Designing a minibinder against a bacterial MaoC-like protein

The starting design is a 77-residue minibinder modelled against a bacterial MaoC-like domain-containing protein. All structures and binding effects here are computed, and none is an experimental measurement.

Target sequence: MSLYFEEFEVGVRYPTYARTITEGDMSLFCALVGYHVPLFIDEEYAKQTPYGGRIAPSALTMSISTGMTESLYRMTVVGIVGVDRGRFLAPVRPGDTIRTEVEVVSKRETSKPEQGLVVFRDHVLNQRDETVFQIDKTVLIKRRHEGE

Starting design: SFGFLREILREYFPEEEDRELGMYDLVFVAMVLRHHGLPLNERSFRKAMRAISVKEDEDGFSFKLDEDLFEEINKDN

Structure prediction before any mutation:
């Protein structure tokens, strides 16, 4: 259920659902955009690398993790201003399960009283509680008590 | 359909080695469209591509939306 600006608490991490990343996800994503990088599509090549097999494209991890967070503000979001500090910190392998813990880093008022600006830090974690991706998102969120 | 994503990548990132990096642009554009309640179609993607900027430094990558330009471009929708 979506949260309003006032309901997000600075320093709190809001959990998302978890999702297993499959070889099928990786193959469909690569086919969609025409990726030809052997590390993502050629298991025989990838076996010879230090990874020991194919890994997920970083853009796939970013896409899926962003989708995970939508339930927190799907009905209250006004827009996004930007993203910062995007970092891919560990590989995602076929069969890994990722989840996102959304930290509220800061909140501030804007010139528009019906909304506020929230900086979220997405911590994308695998099944071993390792951070695989981290990014800050600056999002405009509706206020609940508008017009009271 | 999805074929326009390949076309956009080839047009904006004609060098093959740059296309992986171009995917982050497309992911951010998709974020913009979703957060602003706009359709995920070729016209909207191409418009949003004109209003973003990217930089990378030791802290990681950043994308910004030029909100004034974005509003102007989308008035013609």

The binder lays its second helix across the target. Binder M23, Y24, V27, F28 and M31 cover a largely nonpolar surface that includes target F29, A59, M62 and V83. The binder's second strand, from F61 to L65, pairs through backbone hydrogen bonds with target V81, V83, R85 and G86, while its first helix rests on target L32 and V33.

Each step tests mutations on the parent sequence, the best design so far. They carry forward only if the variant improves on it.

Step 1. Does the R6E, H35Q, L65F variant outperform the parent sequence?

Prediction: No, it falls far short. Binder R6 hydrogen-bonds to the backbone of target A31 and L32, whereas glutamate makes no lasting contact. Binder Q35 gives up the histidine's hydrogen bond to target Y73, and F65 keeps the strand pairing. The losses at 6 and 35 may both contribute.

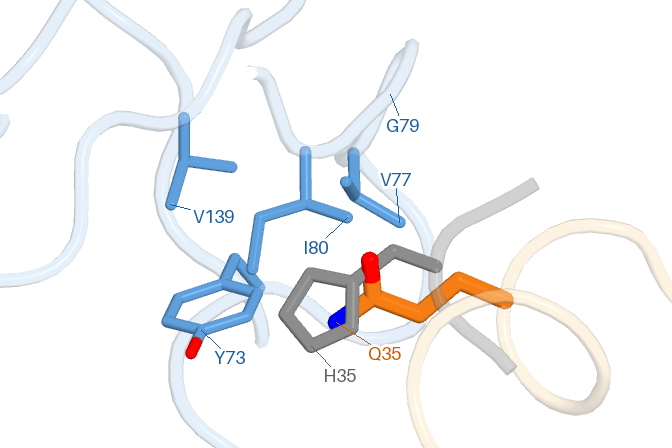
Binder H35Q beside target Y73, V77 and I80, with the old side chain gray, the new one orange and target residues blue. Throughout, dashed lines are the polar contacts of just the one model drawn; only those that persist from model to model count as bonds in the text.

Step 2. How do E20W and H36V rate as a change to binding?

Prediction: Harmful, most likely. Binder W20 gains a hydrogen bond to target Y35 through its backbone but leaves target V37. Binder V36 only grazes target G79, and its side chain cannot replace the histidine's hydrogen bond to the target I80 backbone.

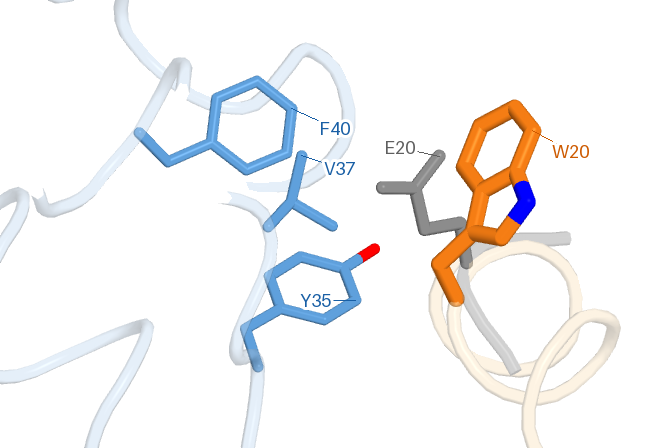
Binder E20W with target Y35, V37 and F40.

Step 3. Should we expect Y24M, V32E and F61M to leave binding intact, or change it?

Prediction: Change it, much for the worse. The model cannot place this variant reliably. In the parent, binder Y24 and F61 both touch target F88, and binder V32 meets target I80. Removing both rings and putting a charge beside isoleucine plausibly spoils that nonpolar fit.

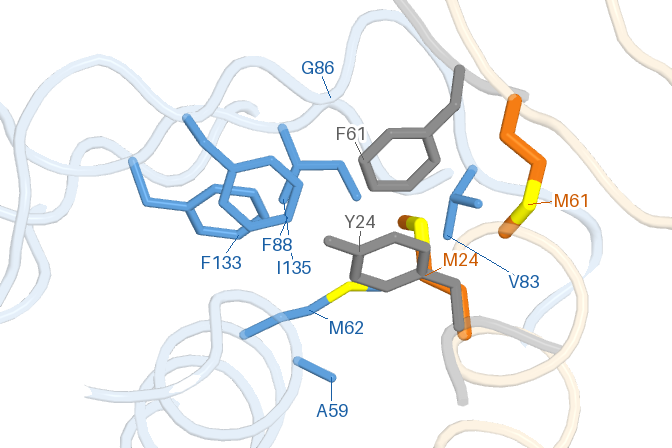
Binder F61M and Y24M near target A59, M62, F88 and F133.

Step 4. How does the M31F, F61Y, F63Y variant fare against the parent sequence?

Prediction: Far worse, with no dependable binding arrangement. Parent M31 lies against target M62 and T66, F61 reaches target F133 and I135, and F63 covers target V83. Added bulk and hydroxyl groups may suit these close quarters poorly.

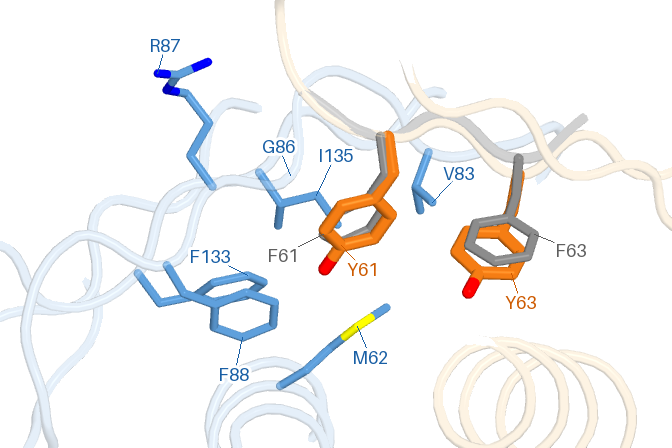
Binder F61Y and F63Y near target V83, F88, F133 and I135.

Step 5. Is the E20Y, F61Y variant a better binder than its parent?

Prediction: No, it underperforms. Binder Y20 touches target Y35 but not V37. Binder Y61 keeps the backbone bonds to target R85 and G86 but loses the phenylalanine's contacts with target M62, F88, F133 and I135. This suggests that the pocket resists even an added hydroxyl, which is costly to bury without a partner.

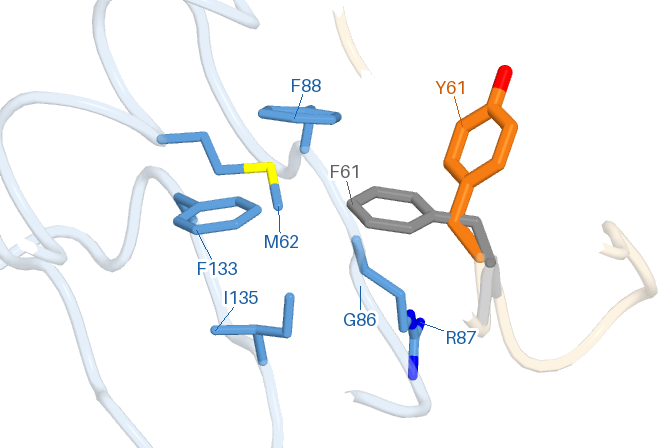
Binder F61Y with target M62, F88, F133 and I135.

Step 6. How should we rate L9H, V27L and K64G?

Prediction: Probably detrimental. Binder L27 keeps the valine's contacts with target A59 and M62, but H9 only brushes target V33, where leucine sits firmly. Binder G64 loses the salt bridge to target D84, and glycine's flexibility may also loosen the strand.

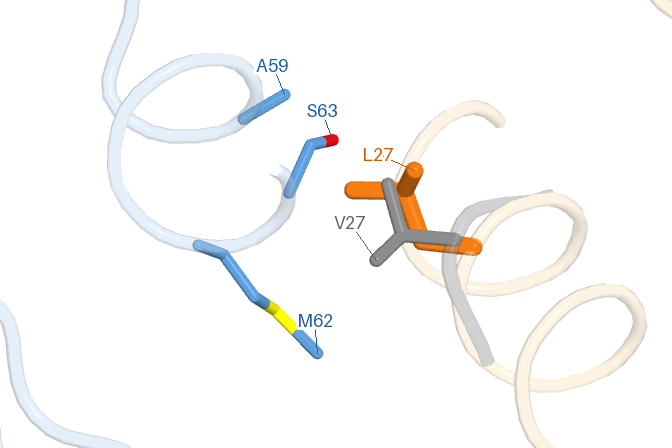
Binder V27L with target A59, M62 and S63.

Step 7. Will Y24T, K64V and L65I preserve binding or alter it?

Prediction: Alter it, for the worse. Binder T24 still touches target A59 and F88 but no longer S58. Binder I65 leans on target I80 and V81 without the former backbone bond, and V64 cannot form the salt bridge to target D84. Weaker strand attachment is a plausible cause.

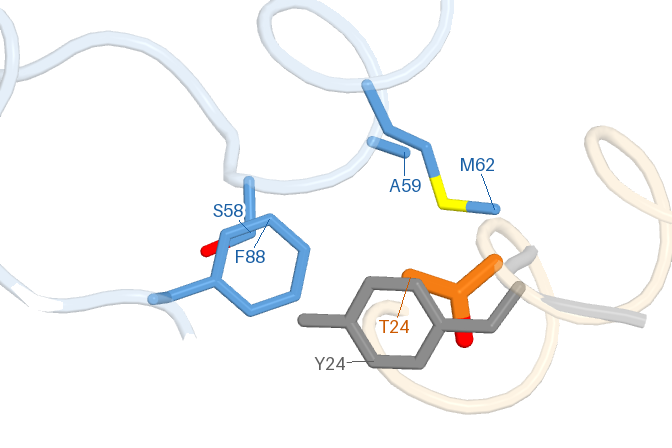
Binder Y24T with target S58, A59, M62 and F88.

Step 8. How does the E20L, D59S, F61N variant compare with its parent?

Prediction: It does much worse, and its position on the target is uncertain. Parent E20 meets target Y35 and V37, while loop residue D59 only skims target R85 and R87. A small polar asparagine in place of F61 is the likeliest problem, though it is not tested alone.

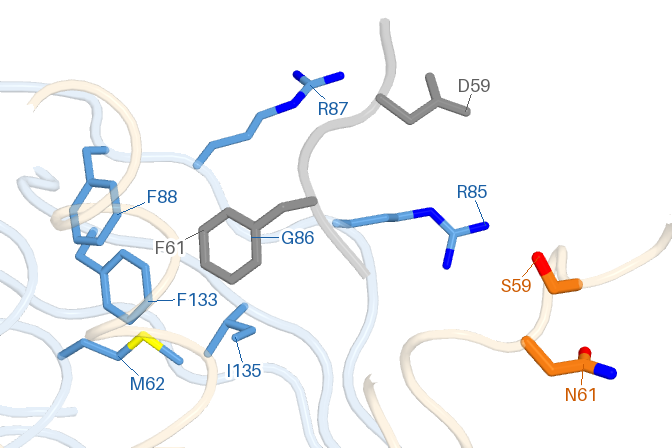
Binder F61N and D59S, overlaid on the parent's pose, near target R85, R87, F88 and F133.

Step 9. Do H35M, E58W and F61Y together beat the parent sequence?

Prediction: No, they trail it by a wide margin, with no trustworthy pose. Binder E58 has no lasting target contact to lose, and methionine cannot reproduce the H35 hydrogen bond to target Y73. Tyrosine at 61 is again suspect, but the mutations cannot be separated.

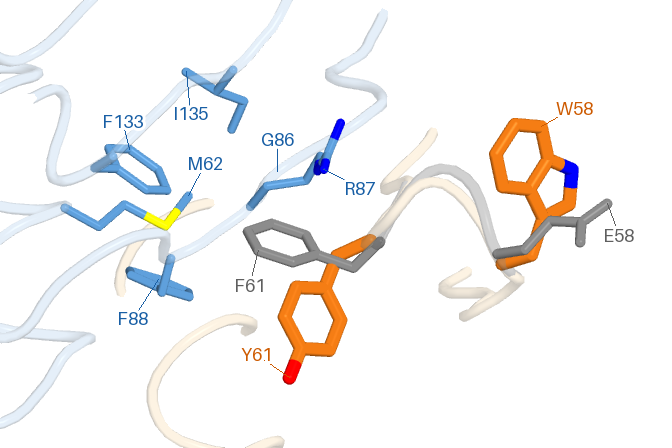
Binder F61Y and E58W, with target M62, F88, F133 and I135.

Step 10. What is the verdict on E20D, F28M and F63L?

Prediction: Very harmful, most likely. Binder D20 trades packing for a hydrogen bond to target Y35, and M28 shifts from target G82 toward M62. Binder L63 keeps its backbone bond to target V83 but loses the packing there. The K64 salt bridge and L65 backbone bond also vanish, suggesting that the binder's strand partly peels away.

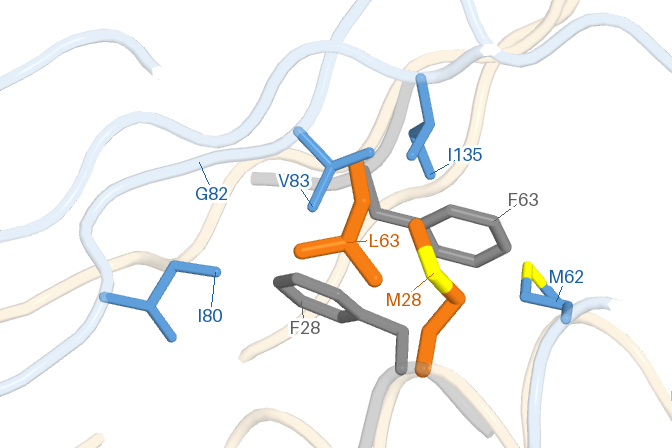
Binder F28M and F63L near target M62, G82 and V83.

Step 11. Should M23L and H35A leave binding as it is, or change it?

Prediction: Change it, for the better. Binder L23 keeps the methionine's contacts with target F29, V33, Y35 and A59. Binder A35 retains target G79 and I80 but drops the bond to Y73, so that bond appears dispensable. Binder R19 now meets target Y35 in place of E20, and M31 reaches target K137. Alanine favors helices and may let this one settle closer, although either mutation could supply the gain. Both enter the parent sequence.

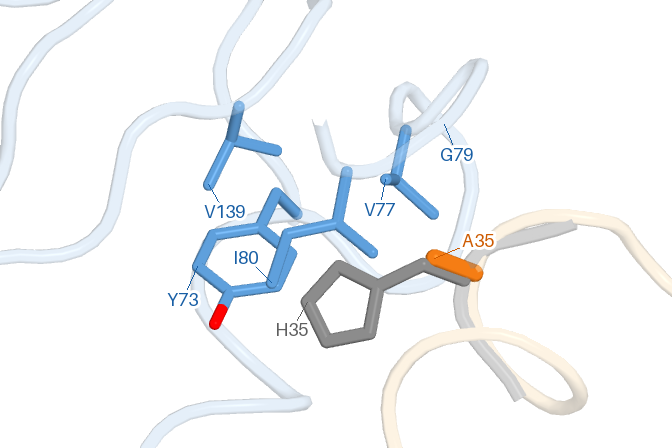
Binder H35A with target Y73, V77, G79 and I80.

Step 12. How does the A35R, N77S variant fare against this parent?

Prediction: It fares worse. Binder R35 adds hydrogen bonds to target T66 and a salt bridge to E70, but it approaches the positive target K137, which binder M31 stops touching. Binder position 77 has no lasting contact either way. Repulsion and the cost of burying a charge may outweigh the new bonds.

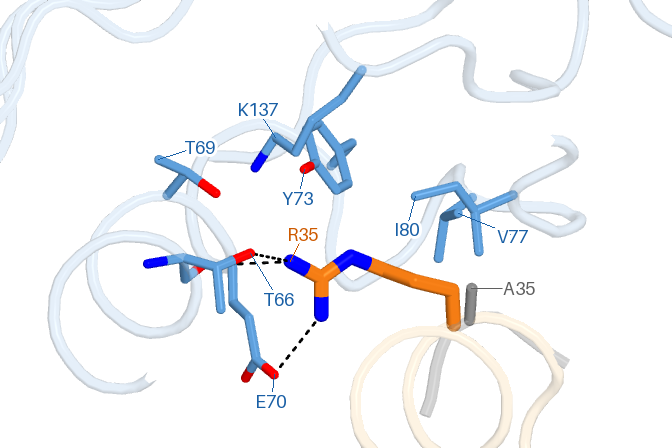
Binder A35R with target T66, E70, Y73 and K137.

Step 13. Does the F61Y, L65T variant outperform the parent sequence?

Prediction: No, it is far behind and finds no reliable placement. Parent F61 and L65 hold opposite ends of the paired strand, at target G86 and V81. Making both more polar may unsettle the whole strand.

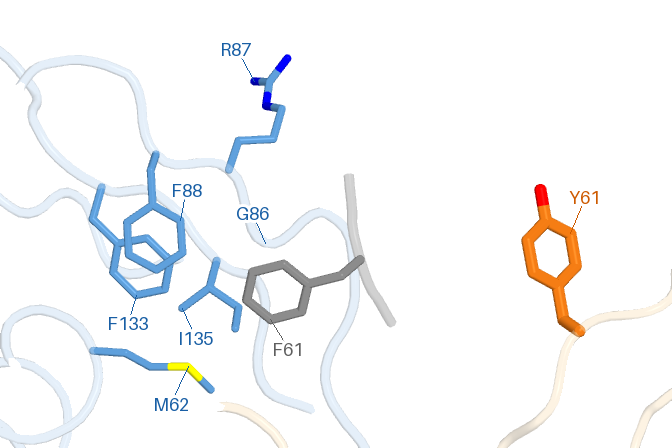
Binder F61Y, overlaid on the parent's pose, near target M62, F88, F133 and I135.

Step 14. How do R6K and F28E rate?

Prediction: Most likely severely damaging, with no convincing pose. Lysine keeps the charge of binder R6 but may miss its hydrogen bond to the target A31 backbone. Glutamate looks the greater risk, since it puts a charge where binder F28 covers the nonpolar target I80, G82 and V83.

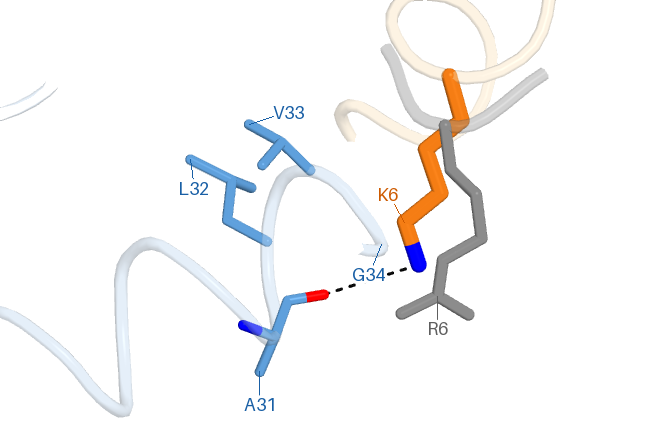
Binder R6K with target A31, L32, V33 and G34.

Step 15. Would R19L, H36W and L65P maintain binding or shift it?

Prediction: Shift it, sharply for the worse. Binder L19 still touches target Y35, and W36 keeps the hydrogen bond to target I80. Proline, however, has no backbone NH, and binder P65 loses the pairing with target V81. Binder S62 also loses its bond to target D84, consistent with a distorted strand.

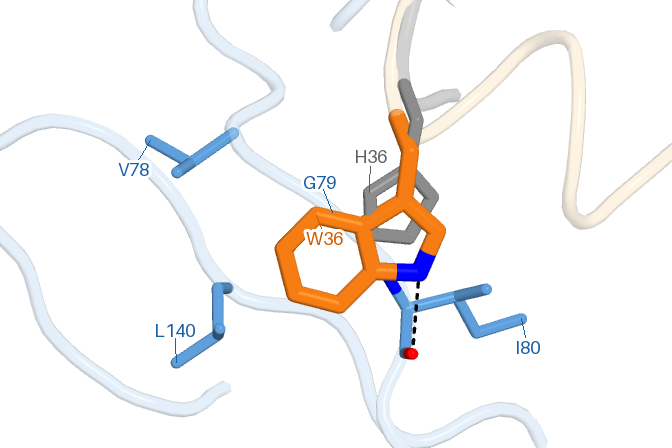
Binder H36W with target V78, G79, I80 and L140.

Step 16. How does the Y24R, G60E, F61H variant do relative to its parent?

Prediction: Far worse, and the model settles on no clear arrangement. Parent Y24 lies against target S58, A59, M62 and F88, and G60 lightly touches the target around G86. Histidine puts a polar ring in place of F61, a plausible cause, but the mutations cannot be judged individually.

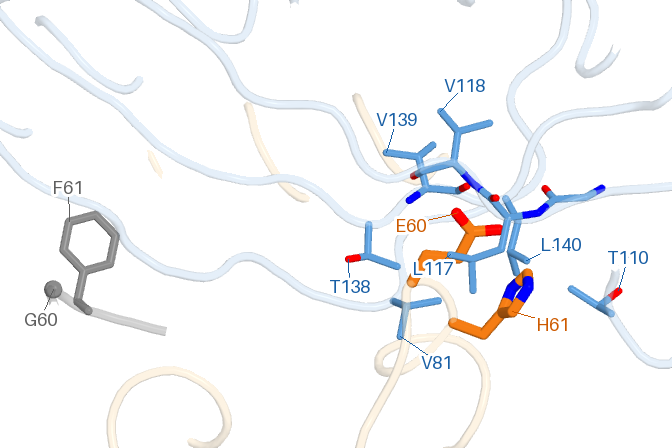
Binder F61H and G60E, overlaid on the parent's pose, with target V81, L117, V118 and L140.

Step 17. Is the A35K, F61L, F63Y variant an improvement on its parent?

Prediction: No, it underperforms badly and cannot be placed with confidence. Binder K35 brings a charge to the site beside target G79 and I80, and Y63 adds a hydroxyl near target V83. Binder L61 stays nonpolar but may fill the pocket less well than a flat ring.

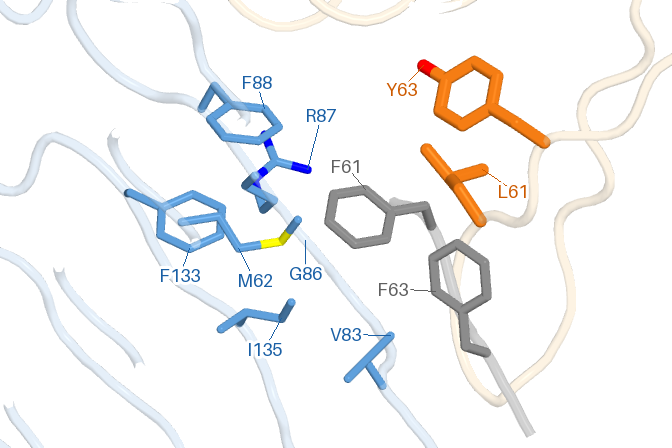
Binder F61L and F63Y near target V83, F88, F133 and I135.

Step 18. How should we rate Y24R, D25A and F63V?

Prediction: Beneficial, most likely. Binder R24 hydrogen-bonds to target S58 while keeping contact with A59, M62 and F88, as suits a long nonpolar stem with a polar tip. Binder V63, a good strand former, retains both packing and pairing with target V83. Position 25 has no lasting contact before or after, and binder E20 now engages target Y35 and F40. No single mutation can be credited, but the result suggests that Y24R is not what undermines step 16. All three carry forward.

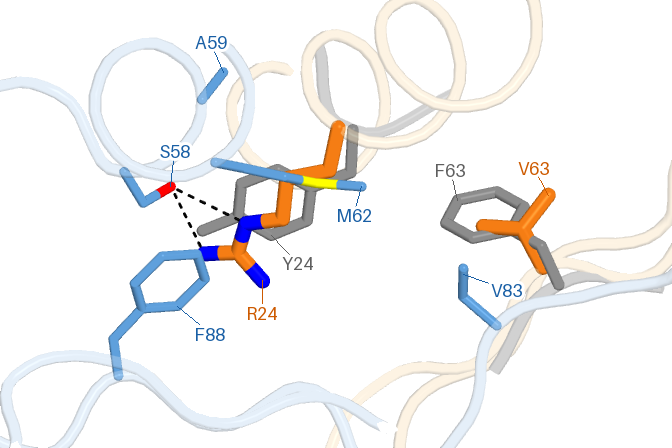
Binder Y24R and F63V with target S58, M62, V83 and F88.

The best design overall combines M23L, Y24R, D25A, H35A and F63V. It is predicted to bind far better than the start, with a confidently modelled interface.

Final design: SFGFLREILREYFPEEEDRELGLRALVFVAMVLRAHGLPLNERSFRKAMRAISVKEDEDGFSVKLDEDLFEEINKDN

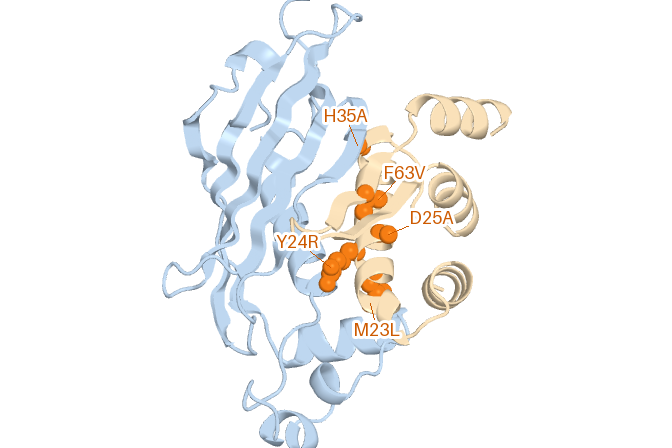
The final complex, with the target pale blue, the binder pale orange and side chains that differ from the start as orange spheres.

The predictions favor a binder that pairs a strand with the target between V81 and G86 and covers the adjoining nonpolar surface with a helix. On the strand, they favor phenylalanine at 61, against target M62, F88, F133 and I135. Every variant replacing it does worse, although each carries other mutations too. They also favor valine or phenylalanine at 63, S62 and K64 facing target D84, and leucine at 65 with its backbone bond intact.

On the binder's helix, the predictions favor nonpolar residues at 23, 27, 28 and 31, small alanine at 35, and histidine at 36. Polar groups fit around this core, with E20 and R24 bonding to target S58 and R34 pairing with target E70. On the first helix, R6 rests on target V33 and G34.

The predictions argue against polar groups in the pocket around binder 61, charge at 28 or 35, proline in the paired strand, and giving up the salt bridge to target D84. Extra contacts alone do not ensure a better predicted binder.